# A nanobody against a type 1 fimbrial protein

The surface this nanobody covers is built mainly from two strands of the target and the loop that joins them, with neighboring loops at its rim. The target is a type 1 fimbrial protein from Enterobacteriaceae.

Target sequence: MEMKHLNSLLGIALIGSASLANASVTEVNAGTINFNGKVVSPPCVVAQSDNSKNVTLNDVAKNQFYGSGASIASVGQVGSQPAEFTIHLEQCDTSQAQDVTFKFKGETDTSNSEVLKNIAASDAATGVGVALFENDGTTPVKINESTTTPLIIPVGAATGEQTFKADYIATESTVSIGDVLATATFDVTFN

Starting nanobody: QVQLQESGGGLVQPGGSLRLSCAASGFTFSDYIMNWVRQAPGEGREWVSSINGNYGQKYYADSVKGRFTIARDNVKNTLYLLMDSLKSDDTAVYYCARKEDDNLDFAKAKYSWGQGTQVTVSS

Co-folded model of the target and the binder:
């Protein structure tokens, strides 16, 4: 502020010494704050076809979860109706290998926190959830946990893909007939 | 011991399709990452695609993505390459290859090779 304007302000303070609040202003050079960061692109991009996938499981008979003549279901019994789904990575940085893990996130079954809850709105089957597996159909992919077998995309590859399987699983000793619906989102981690 | 025999090559028009096969013997096929590598006339070998033993993981070079599909049949010990939308640049000898090392640069990895099959894309 120019000195001529500052003198005018001080003259207005004649009403009292407190109107010189300007005189108590002390500015000091107290320090420096450095803000460091980076704008990056991911090492690969998830294919647009994977943004919203629908995976249809074949119908399963209730007795699939019961032994012959059994009055209770075998908890952990799969439906033997595996459905494959594939996640595709594209536009990968070909100058380096990529170590990729996945995490499927969603609401889990009350009796088995490793599998997806049946969230069908009405006429829902009970005592059953949806389990995920690696492509071997036997190694569990636990919901809300990172996958343990990484997808290793080699140097020079522009794309990579990972196939998984989904199936029904008995989560309680009583399974009822009805609809099954499960939903997951997924995260991709480049390590 | 390792034996890899490719077949299915031939002469095809641009935009055409071919299916290559590789019969494998002398090893436990399902334990290995299998590959297709090609060599155009006067060029070095170019890695094309790989598939792991349980065929849950597949990889493609940028030059063939969206056009080629790798597959395997672990019961028949056979590796496949389905080639669609073929271009003149795809003309090469195609080799079935078993990966021998842990090198993550597949162009520089060590392989056991088949004899190759000729693919010619010509109008």
């Amino acid at each position: 502020m120019e000195m001529k304007h500052l003198n005018s302000l001080l003259g207005i303070a004649l009403i009292g010494s407190a109107s010189l609040a300007n005189a108590s202003v002390t500015e000091v050079n107290a320090g420096t704050i450095n803000f460091n960061g980076k704008v990056v692109s991911p090492p690969c991009v998830v294919a647009q076809s994977d943004n919203s996938k629908n995976v249809t499981l074949n119908d399963v008979a209730k007795n699939q979860f019961y032994g012959s003549g059994a009055s209770i279901a075998s908890v952990g019994q799969v439906g033997s109706q595996p459905a494959e789904f594939t996640i595709h990575l594209e536009q990968c940085d070909t100058s380096q290998a990529q170590d990729v893990t996945f995490k499927f996130k969603g609401e889990t079954d009350t009796s088995n926190s490793e599998v997806l809850k049946n969230i069908a709105a009405s006429d829902a089957a009970t005592g059953v959830g949806v389990a995920l597996f690696e492509n071997d159909g036997t190694t569990p992919v636990k919901i809300n946990e990172s996958t343990t077998t990484p997808l290793i995309i080699p140097v020079g590859a522009a794309t990579g893909e990972q196939t998984f399987k989904a199936d029904y699983i008995a989560t309680e000793s009583t399974v009822s007939i009805g609809d099954v619906l499960a939903t997951a989102t997924f995260d991709v981690t480049f390590n | 011991q390792v034996q890899l025999q490719e077949s299915g090559g031939g002469l095809v028009q641009p935009g055409g399709s071919l299916r290559l096969s590789c019969a494998a013997s002398g090893f436990t096929f399902s334990d290995y990452i299998m590959n297709w590598v090609r060599q155009a006339p006067g060029e070095g070998r170019e890695w094309v695609s790989s598939i792991n033993g349980n065929y849950g993981q597949k990889y493609y070079a940028d030059s063939v993505k969206g056009r080629f599909t790798i597959a395997r049949d672990n019961v028949k010990n056979t590796l496949y390459l389905l080639m669609d939308s073929l271009k003149s640049d795809d003309t090469a000898v195609y080799y079935c290859a078993r990966k021998e090392d842990d090198n993550l640069d597949f162009a520089k990895a060590k392989y056991s090779w088949g004899q190759g099959t000729q693919v010619t894309v010509s109008s």

All structures here are predicted, and every change in binding is a computer model's estimate, not a measurement. Numbering is sequential along each chain and follows no antibody scheme. Each variant is made from and compared with the reference, the best design so far, which at first is the starting nanobody.

## The middle of CDR2

Q: The binder's Gln57 lies against target Leu151 and Gln162, and hydrogen bonds to Gln162 and the backbone of Pro150. What does Gln57 to Asp do?

A: It brings a large predicted loss. The model cannot place this variant reliably, so its contacts are unknown. Asp is shorter, negatively charged and lacks glutamine's amide donor, so it probably cannot bond to the target backbone in the same way.

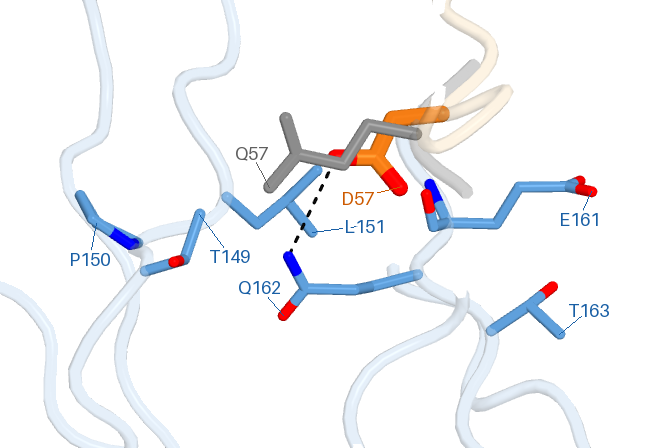
Gln57 to Asp near target Pro150, Leu151 and Gln162, with the old side chain in gray, the new one in orange and target residues in blue. Throughout, dashed lines are the polar contacts of just the one model drawn; the text follows the consensus of the predictions, so the two can differ.

Q: Serine is neutral and can donate a hydrogen bond. How does Gln57 to Ser fare against the same target residues?

A: This variant is also predicted to bind much worse, and it has no dependable pose. Since a neutral replacement suffers too, reach seems to matter apart from charge.

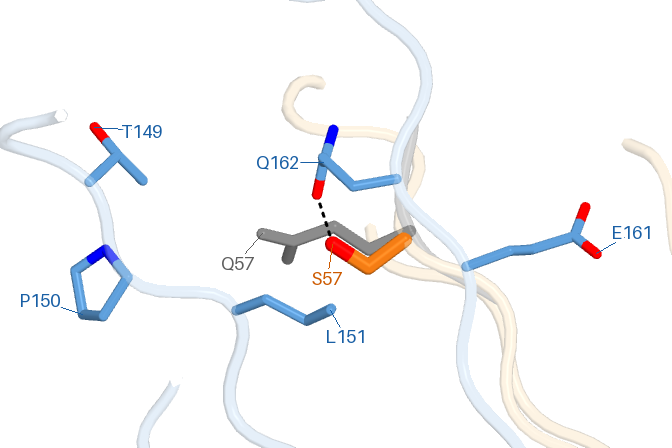
Gln57 to Ser beside target Pro150, Leu151 and Gln162.

## CDR3 and CDR2 along the strands and their connecting loop

Q: In CDR3, the binder's Phe106 rests on target Pro154. What follows from Phe106 to Tyr?

A: The result is a predicted gain, and Tyr106 enters the reference. Tyrosine still rests on Pro154, preserving the often favorable pairing of an aromatic ring with proline. Its hydroxyl shows no new target partner, so the contacts leave the gain unexplained.

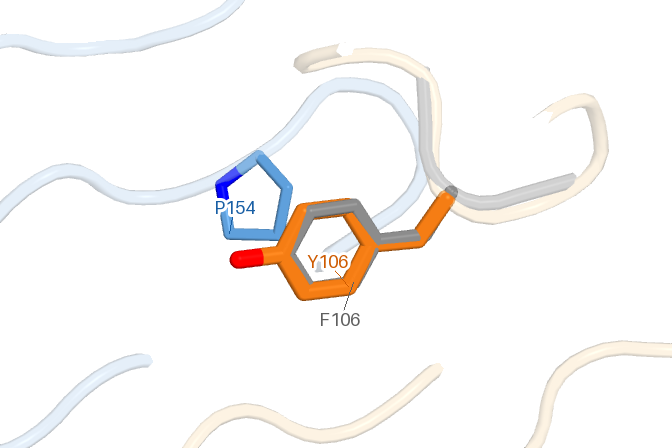
Phe106 to Tyr at target Pro154.

Q: The binder's Leu104 touches target Ala97 and Ile152, while its backbone hydrogen bonds to that of Val155. What is the effect of Leu104 to Val?

A: The variant is predicted to bind worse. Valine keeps the backbone bond and the Ala97 contact but no longer meets Ile152. Being a carbon shorter, it probably covers less of this nonpolar patch.

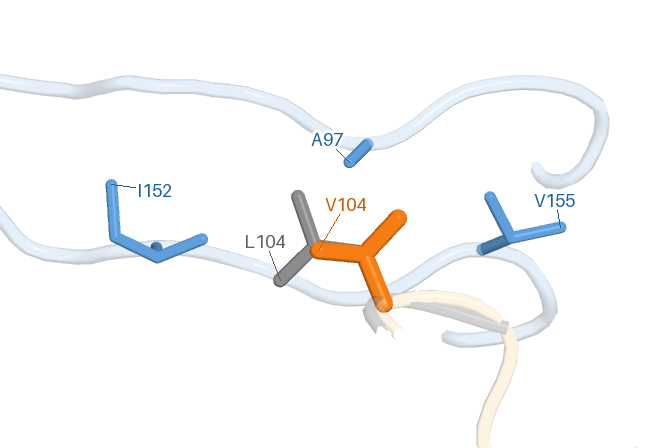
Leu104 to Val with target Ala97, Ile152 and Val155.

Q: In CDR2, the binder's Lys58 lies along target Glu161, and their backbones are hydrogen bonded. What happens with Lys58 to Ser?

A: There is a predicted loss. Serine retains the backbone pairing and forms its own hydrogen bond to Glu161, but the packing disappears. The new bond apparently does not make up for lysine's long chain and its positive charge beside an acidic residue.

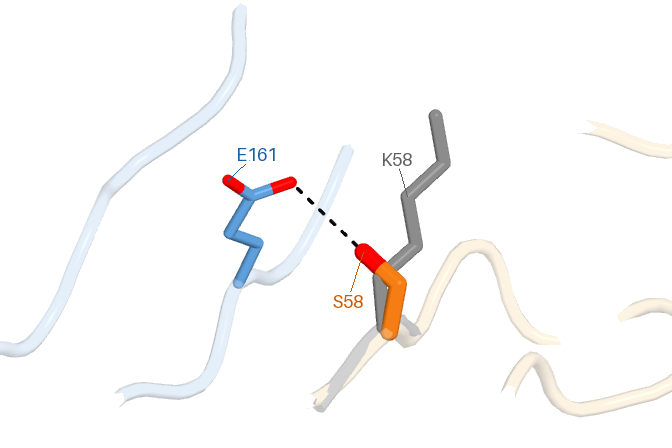
Lys58 to Ser next to target Glu161.

Q: How does Leu104 to Asp fare, at the spot where the binder's leucine meets target Ala97 and Ile152?

A: It is predicted to bind worse, so Leu104 stays. Like valine, aspartate holds on to Ala97 and the Val155 backbone while losing Ile152. That shared loss is the simplest explanation for both results, though a charge beside nonpolar groups may carry its own cost.

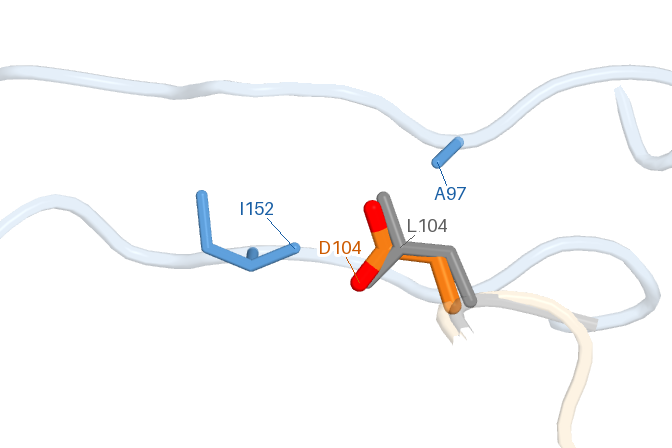
Leu104 to Asp with target Ala97 and Ile152.

Q: The ring of the binder's Tyr106 sits against target Pro154. What does Tyr106 to Pro do?

A: A large predicted loss follows, with no trustworthy placement of the binder. Proline removes the aromatic surface that Phe and Tyr share, and it restricts the backbone, which could reshape CDR3. Either effect may be responsible.

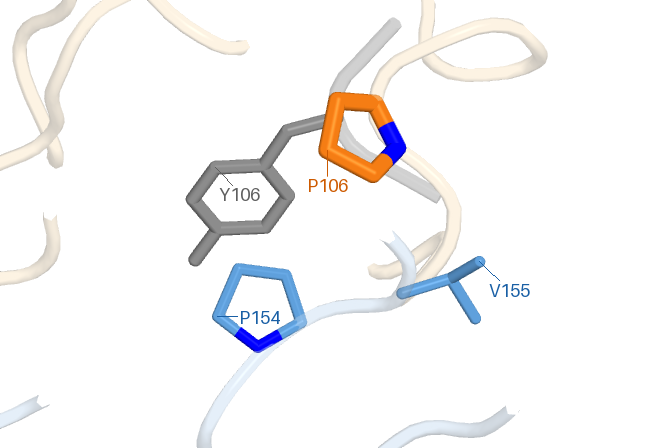
Tyr106 to Pro near target Pro154 and Val155.

Q: With Tyr106 in the reference, the binder's Gln57 still spans target Pro150, Leu151 and Gln162. What does Gln57 to Ser do in this background?

A: Again the predicted loss is large. This time there is a pose to inspect: serine hydrogen bonds to Gln162, but loses the bond to the Pro150 backbone and the packing against Leu151 and Gln162. This supports the idea that glutamine's length lets it bridge these two stretches of the target.

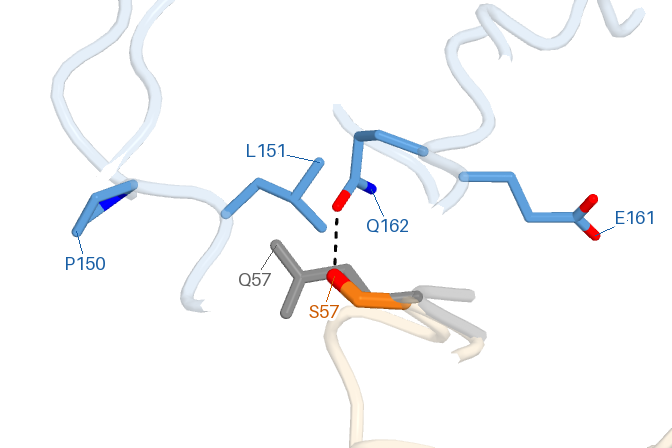
Gln57 to Ser with target Pro150, Leu151, Glu161 and Gln162.

Q: The binder's Tyr59 covers target Leu151, Ile152, Ile153 and Pro154, and hydrogen bonds to the Ile152 backbone. What comes of Tyr59 to Arg?

A: The variant is predicted to bind far worse, and its pose is too uncertain to give contacts. Tyrosine offers a flat ring to this nonpolar stretch along with a hydroxyl for hydrogen bonding. Flexible, charged arginine is probably a poor substitute for that combination.

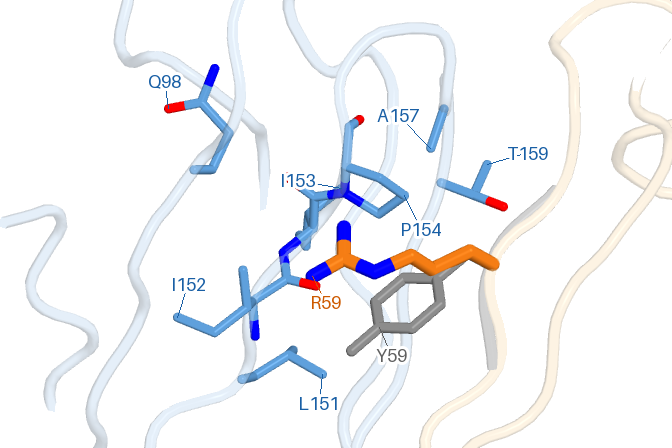
Tyr59 to Arg, with the variant laid onto the earlier design's pose, near target Leu151, Ile152, Ile153 and Pro154.

## The tip of CDR2

Q: In the current reference, the binder's Asn54 only grazes target Asn135 and Asp136. What is the effect of Asn54 to Asp?

A: It is predicted to bind better, and Asp54 is carried forward. The new residue packs against Asn135 and hydrogen bonds to it through its own backbone, a bond Asn54 also makes in the starting nanobody. Next door, the binder's Tyr55 gains a hydrogen bond to target Glu84. The tip may be settling more closely onto the target, though the contacts show no direct role for the added charge.

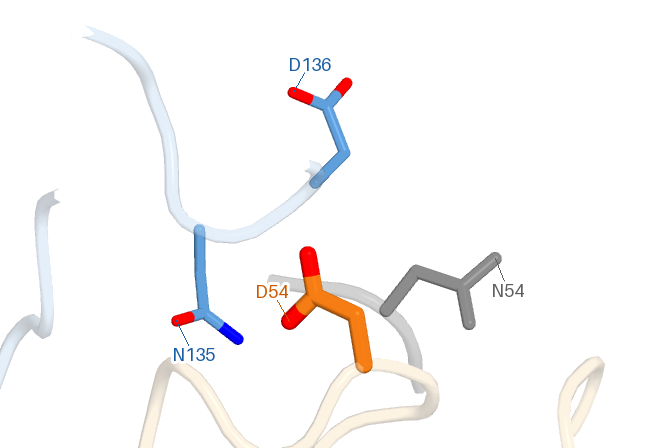
Asn54 to Asp beside target Asn135 and Asp136.

Q: The binder's Tyr55 now leans on target Glu84 and Asn135 and hydrogen bonds to Glu84. What happens with Tyr55 to Gly?

A: The mutation gives a predicted gain, and Gly55 joins the reference. Glycine loses Glu84 and merely brushes Asn135, so direct contacts do not account for the result. One possibility is that glycine's backbone freedom relaxes the turn enough to outweigh what the ring provided.

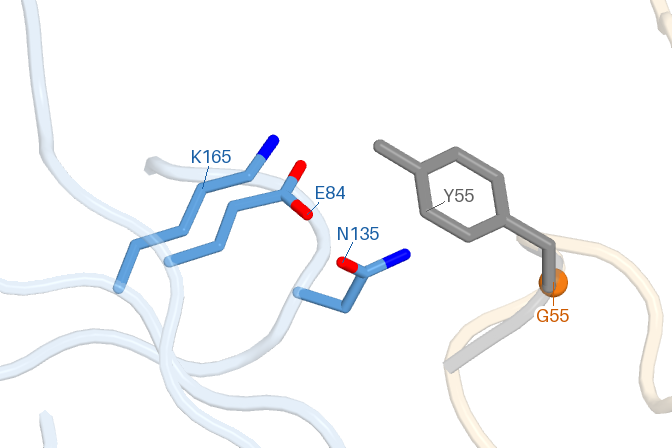
Tyr55 to Gly with target Glu84, Asn135 and Lys165.

## CDR3 beside target Val155

Q: The binder's Asp105 touches target Val155. What does the much larger side chain of Asp105 to Trp do?

A: Predicted binding is about the same, and the reference keeps Asp105. Tryptophan touches Val155 and finds no other partner, which suggests that most of its ring stays outside the interface.

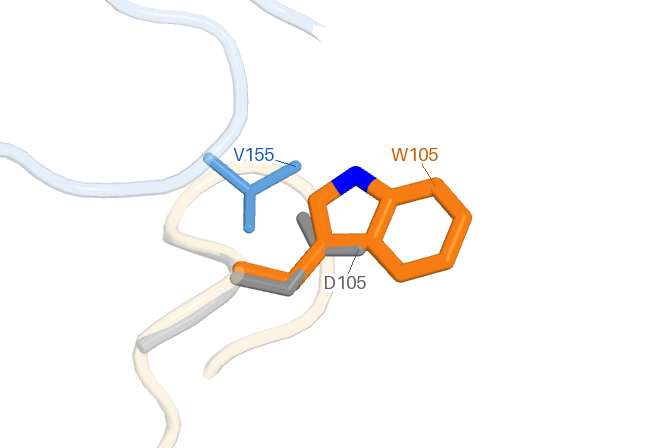
Asp105 to Trp at target Val155.

Q: What about Asp105 to Ser, which puts a small neutral residue at the same contact with target Val155?

A: The prediction hardly moves, and Asp105 remains. Serine also touches Val155. With acidic, bulky and small residues faring alike, side-chain identity seems to matter little here.

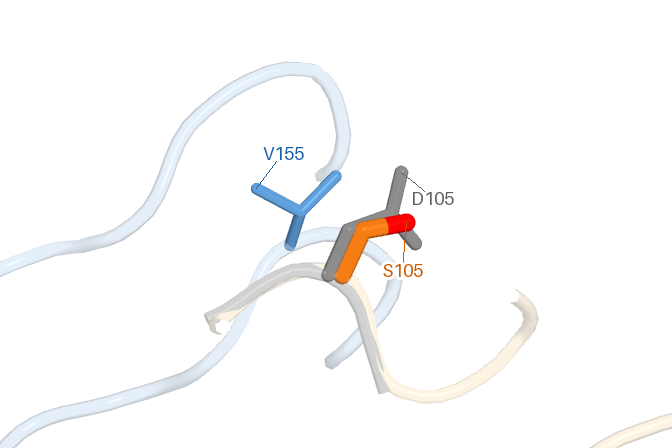
Asp105 to Ser at target Val155.

## CDR2 from its middle to its tip

Q: The binder's Gln57 combines packing on target Leu151 and Gln162 with hydrogen bonds to Gln162 and the Pro150 backbone. How does Gln57 to Trp fare?

A: It is predicted to bind much worse. Tryptophan spreads over Thr149, Pro150, Leu151 and Gln162, but the hydrogen bonds are gone. Taken with Asp and Ser, this suggests that the site needs both reach and well-placed polar groups, and that broader packing cannot replace them.

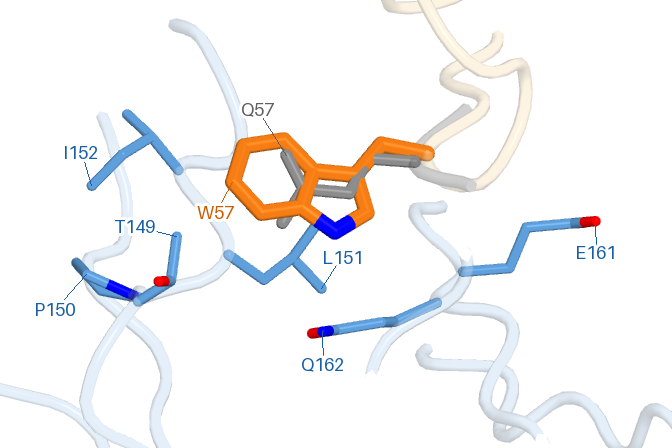
Gln57 to Trp among target Thr149, Pro150, Leu151 and Gln162.

Q: The binder's Gly56 pairs backbone to backbone with target Thr163. What follows from Gly56 to Leu?

A: The outcome is a predicted loss. Leucine keeps the pairing and adds contacts with target Asn135, Asp136 and Thr163, but the binder's Asp54 loses its backbone hydrogen bond to Asn135. The added side chain probably nudges the tip of CDR2 out of position.

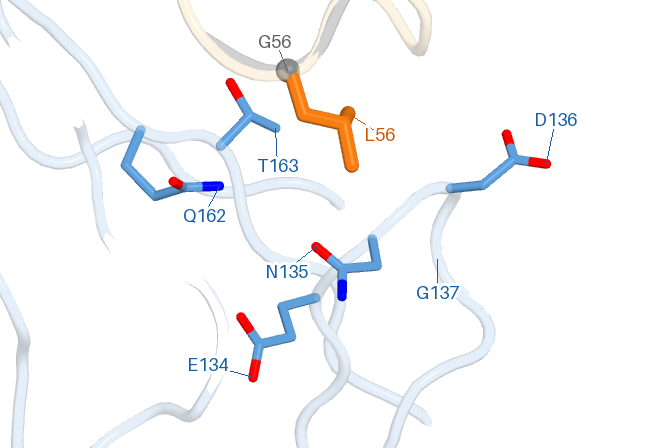
Gly56 to Leu near target Asn135, Asp136 and Thr163.

Q: The binder's Asp54 hydrogen bonds through its backbone to target Asn135. What does Asp54 to Tyr do?

A: This variant is predicted to bind worse. Tyrosine keeps that bond and also lies against target Asp136, so the contacts offer no clear cause. Since Asp does better than both Asn and Tyr, a short acidic side chain may suit the shape or electrostatics of this turn.

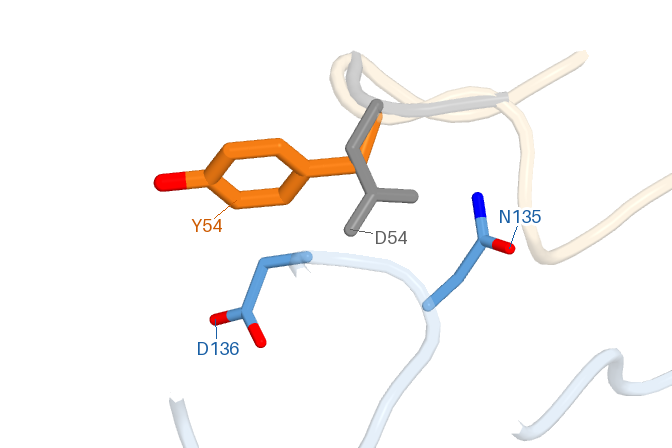
Asp54 to Tyr beside target Asn135 and Asp136.

Q: Where the binder's Gly56 pairs with the backbone of target Thr163, what is the effect of Gly56 to Ile?

A: Here the predicted loss is large. Isoleucine maintains the pairing and touches target Asn135, while the bond from Asp54 to Asn135 disappears, as it does with leucine. Crowding is again the likely cause, and isoleucine's branch close to the backbone may be harder still to accommodate.

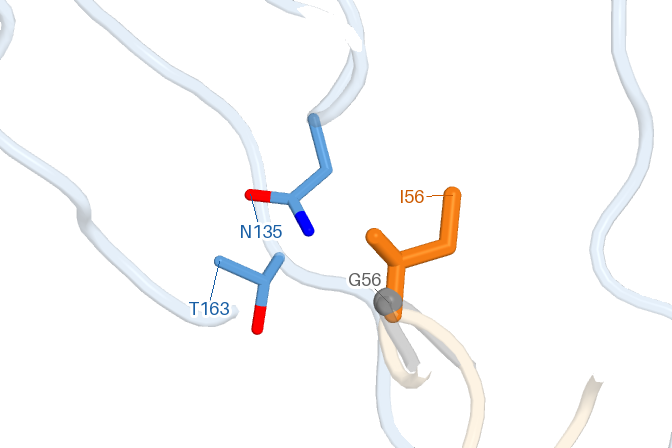
Gly56 to Ile with target Asn135 and Thr163.

## Farther along CDR3

Q: The binder's Lys110 has no consistent contact with the target. What happens with Lys110 to Ser?

A: Predicted binding is essentially unchanged, and the reference keeps Lys110. Serine has no lasting target contact either, so this position probably lies too far from the interface for the change to matter.

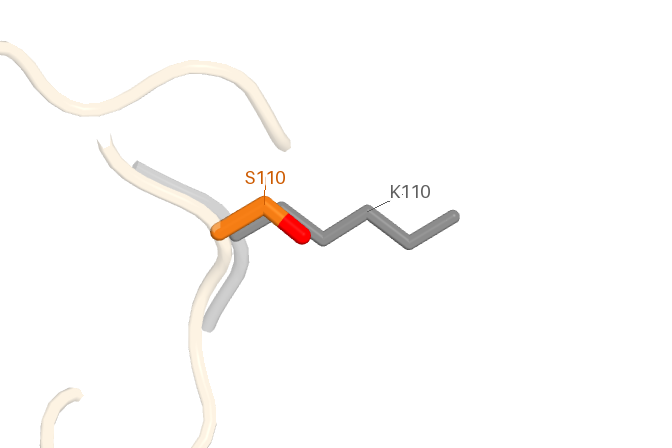
Lys110 to Ser, with no target residue near enough to be drawn.

## The whole interface

The best design in the series carries Phe106 to Tyr, Asn54 to Asp and Tyr55 to Gly. It is predicted to bind far better than the starting nanobody, and its interface is modelled with confidence.

Final nanobody: QVQLQESGGGLVQPGGSLRLSCAASGFTFSDYIMNWVRQAPGEGREWVSSINGDGGQKYYADSVKGRFTIARDNVKNTLYLLMDSLKSDDTAVYYCARKEDDNLDYAKAKYSWGQGTQVTVSS

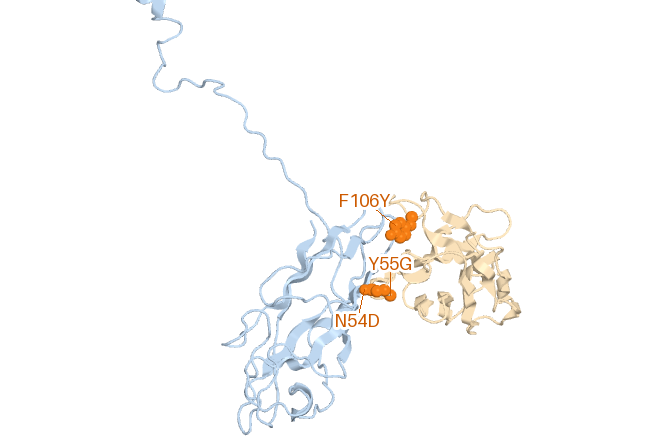
The final complex, with the target in pale blue, the binder in pale orange and side chains that differ from the start as orange spheres.

The predictions favor a binder whose backbone runs along the target strand from Ala158 to Thr163, hydrogen bonding through Gly56, Lys58 and Tyr60. Within this binder segment, they favor glutamine at 57 to bridge target Pro150 and Gln162, lysine over serine at 58 beside target Glu161, and tyrosine over arginine at 59 on the nonpolar stretch from Leu151 to Pro154. The binder's framework residues Trp47, Asp62 and Lys65 also touch the target, but like Tyr60 they are untested.

At the tip of CDR2, the predictions prefer Asp54 followed by glycines at 55 and 56. In CDR3, they prefer a nonpolar side chain at 104 long enough to reach target Ile152, and an aromatic ring at 106 against target Pro154, with Tyr ahead of Phe. Binder positions 105 and 110 tolerate the replacements tried.

The changes to avoid, on these predictions, are shortening Gln57 or trading its hydrogen bonds for bulk, putting large side chains at 54 to 56, placing Arg at 59 or Val or Asp at 104, and introducing proline at 106.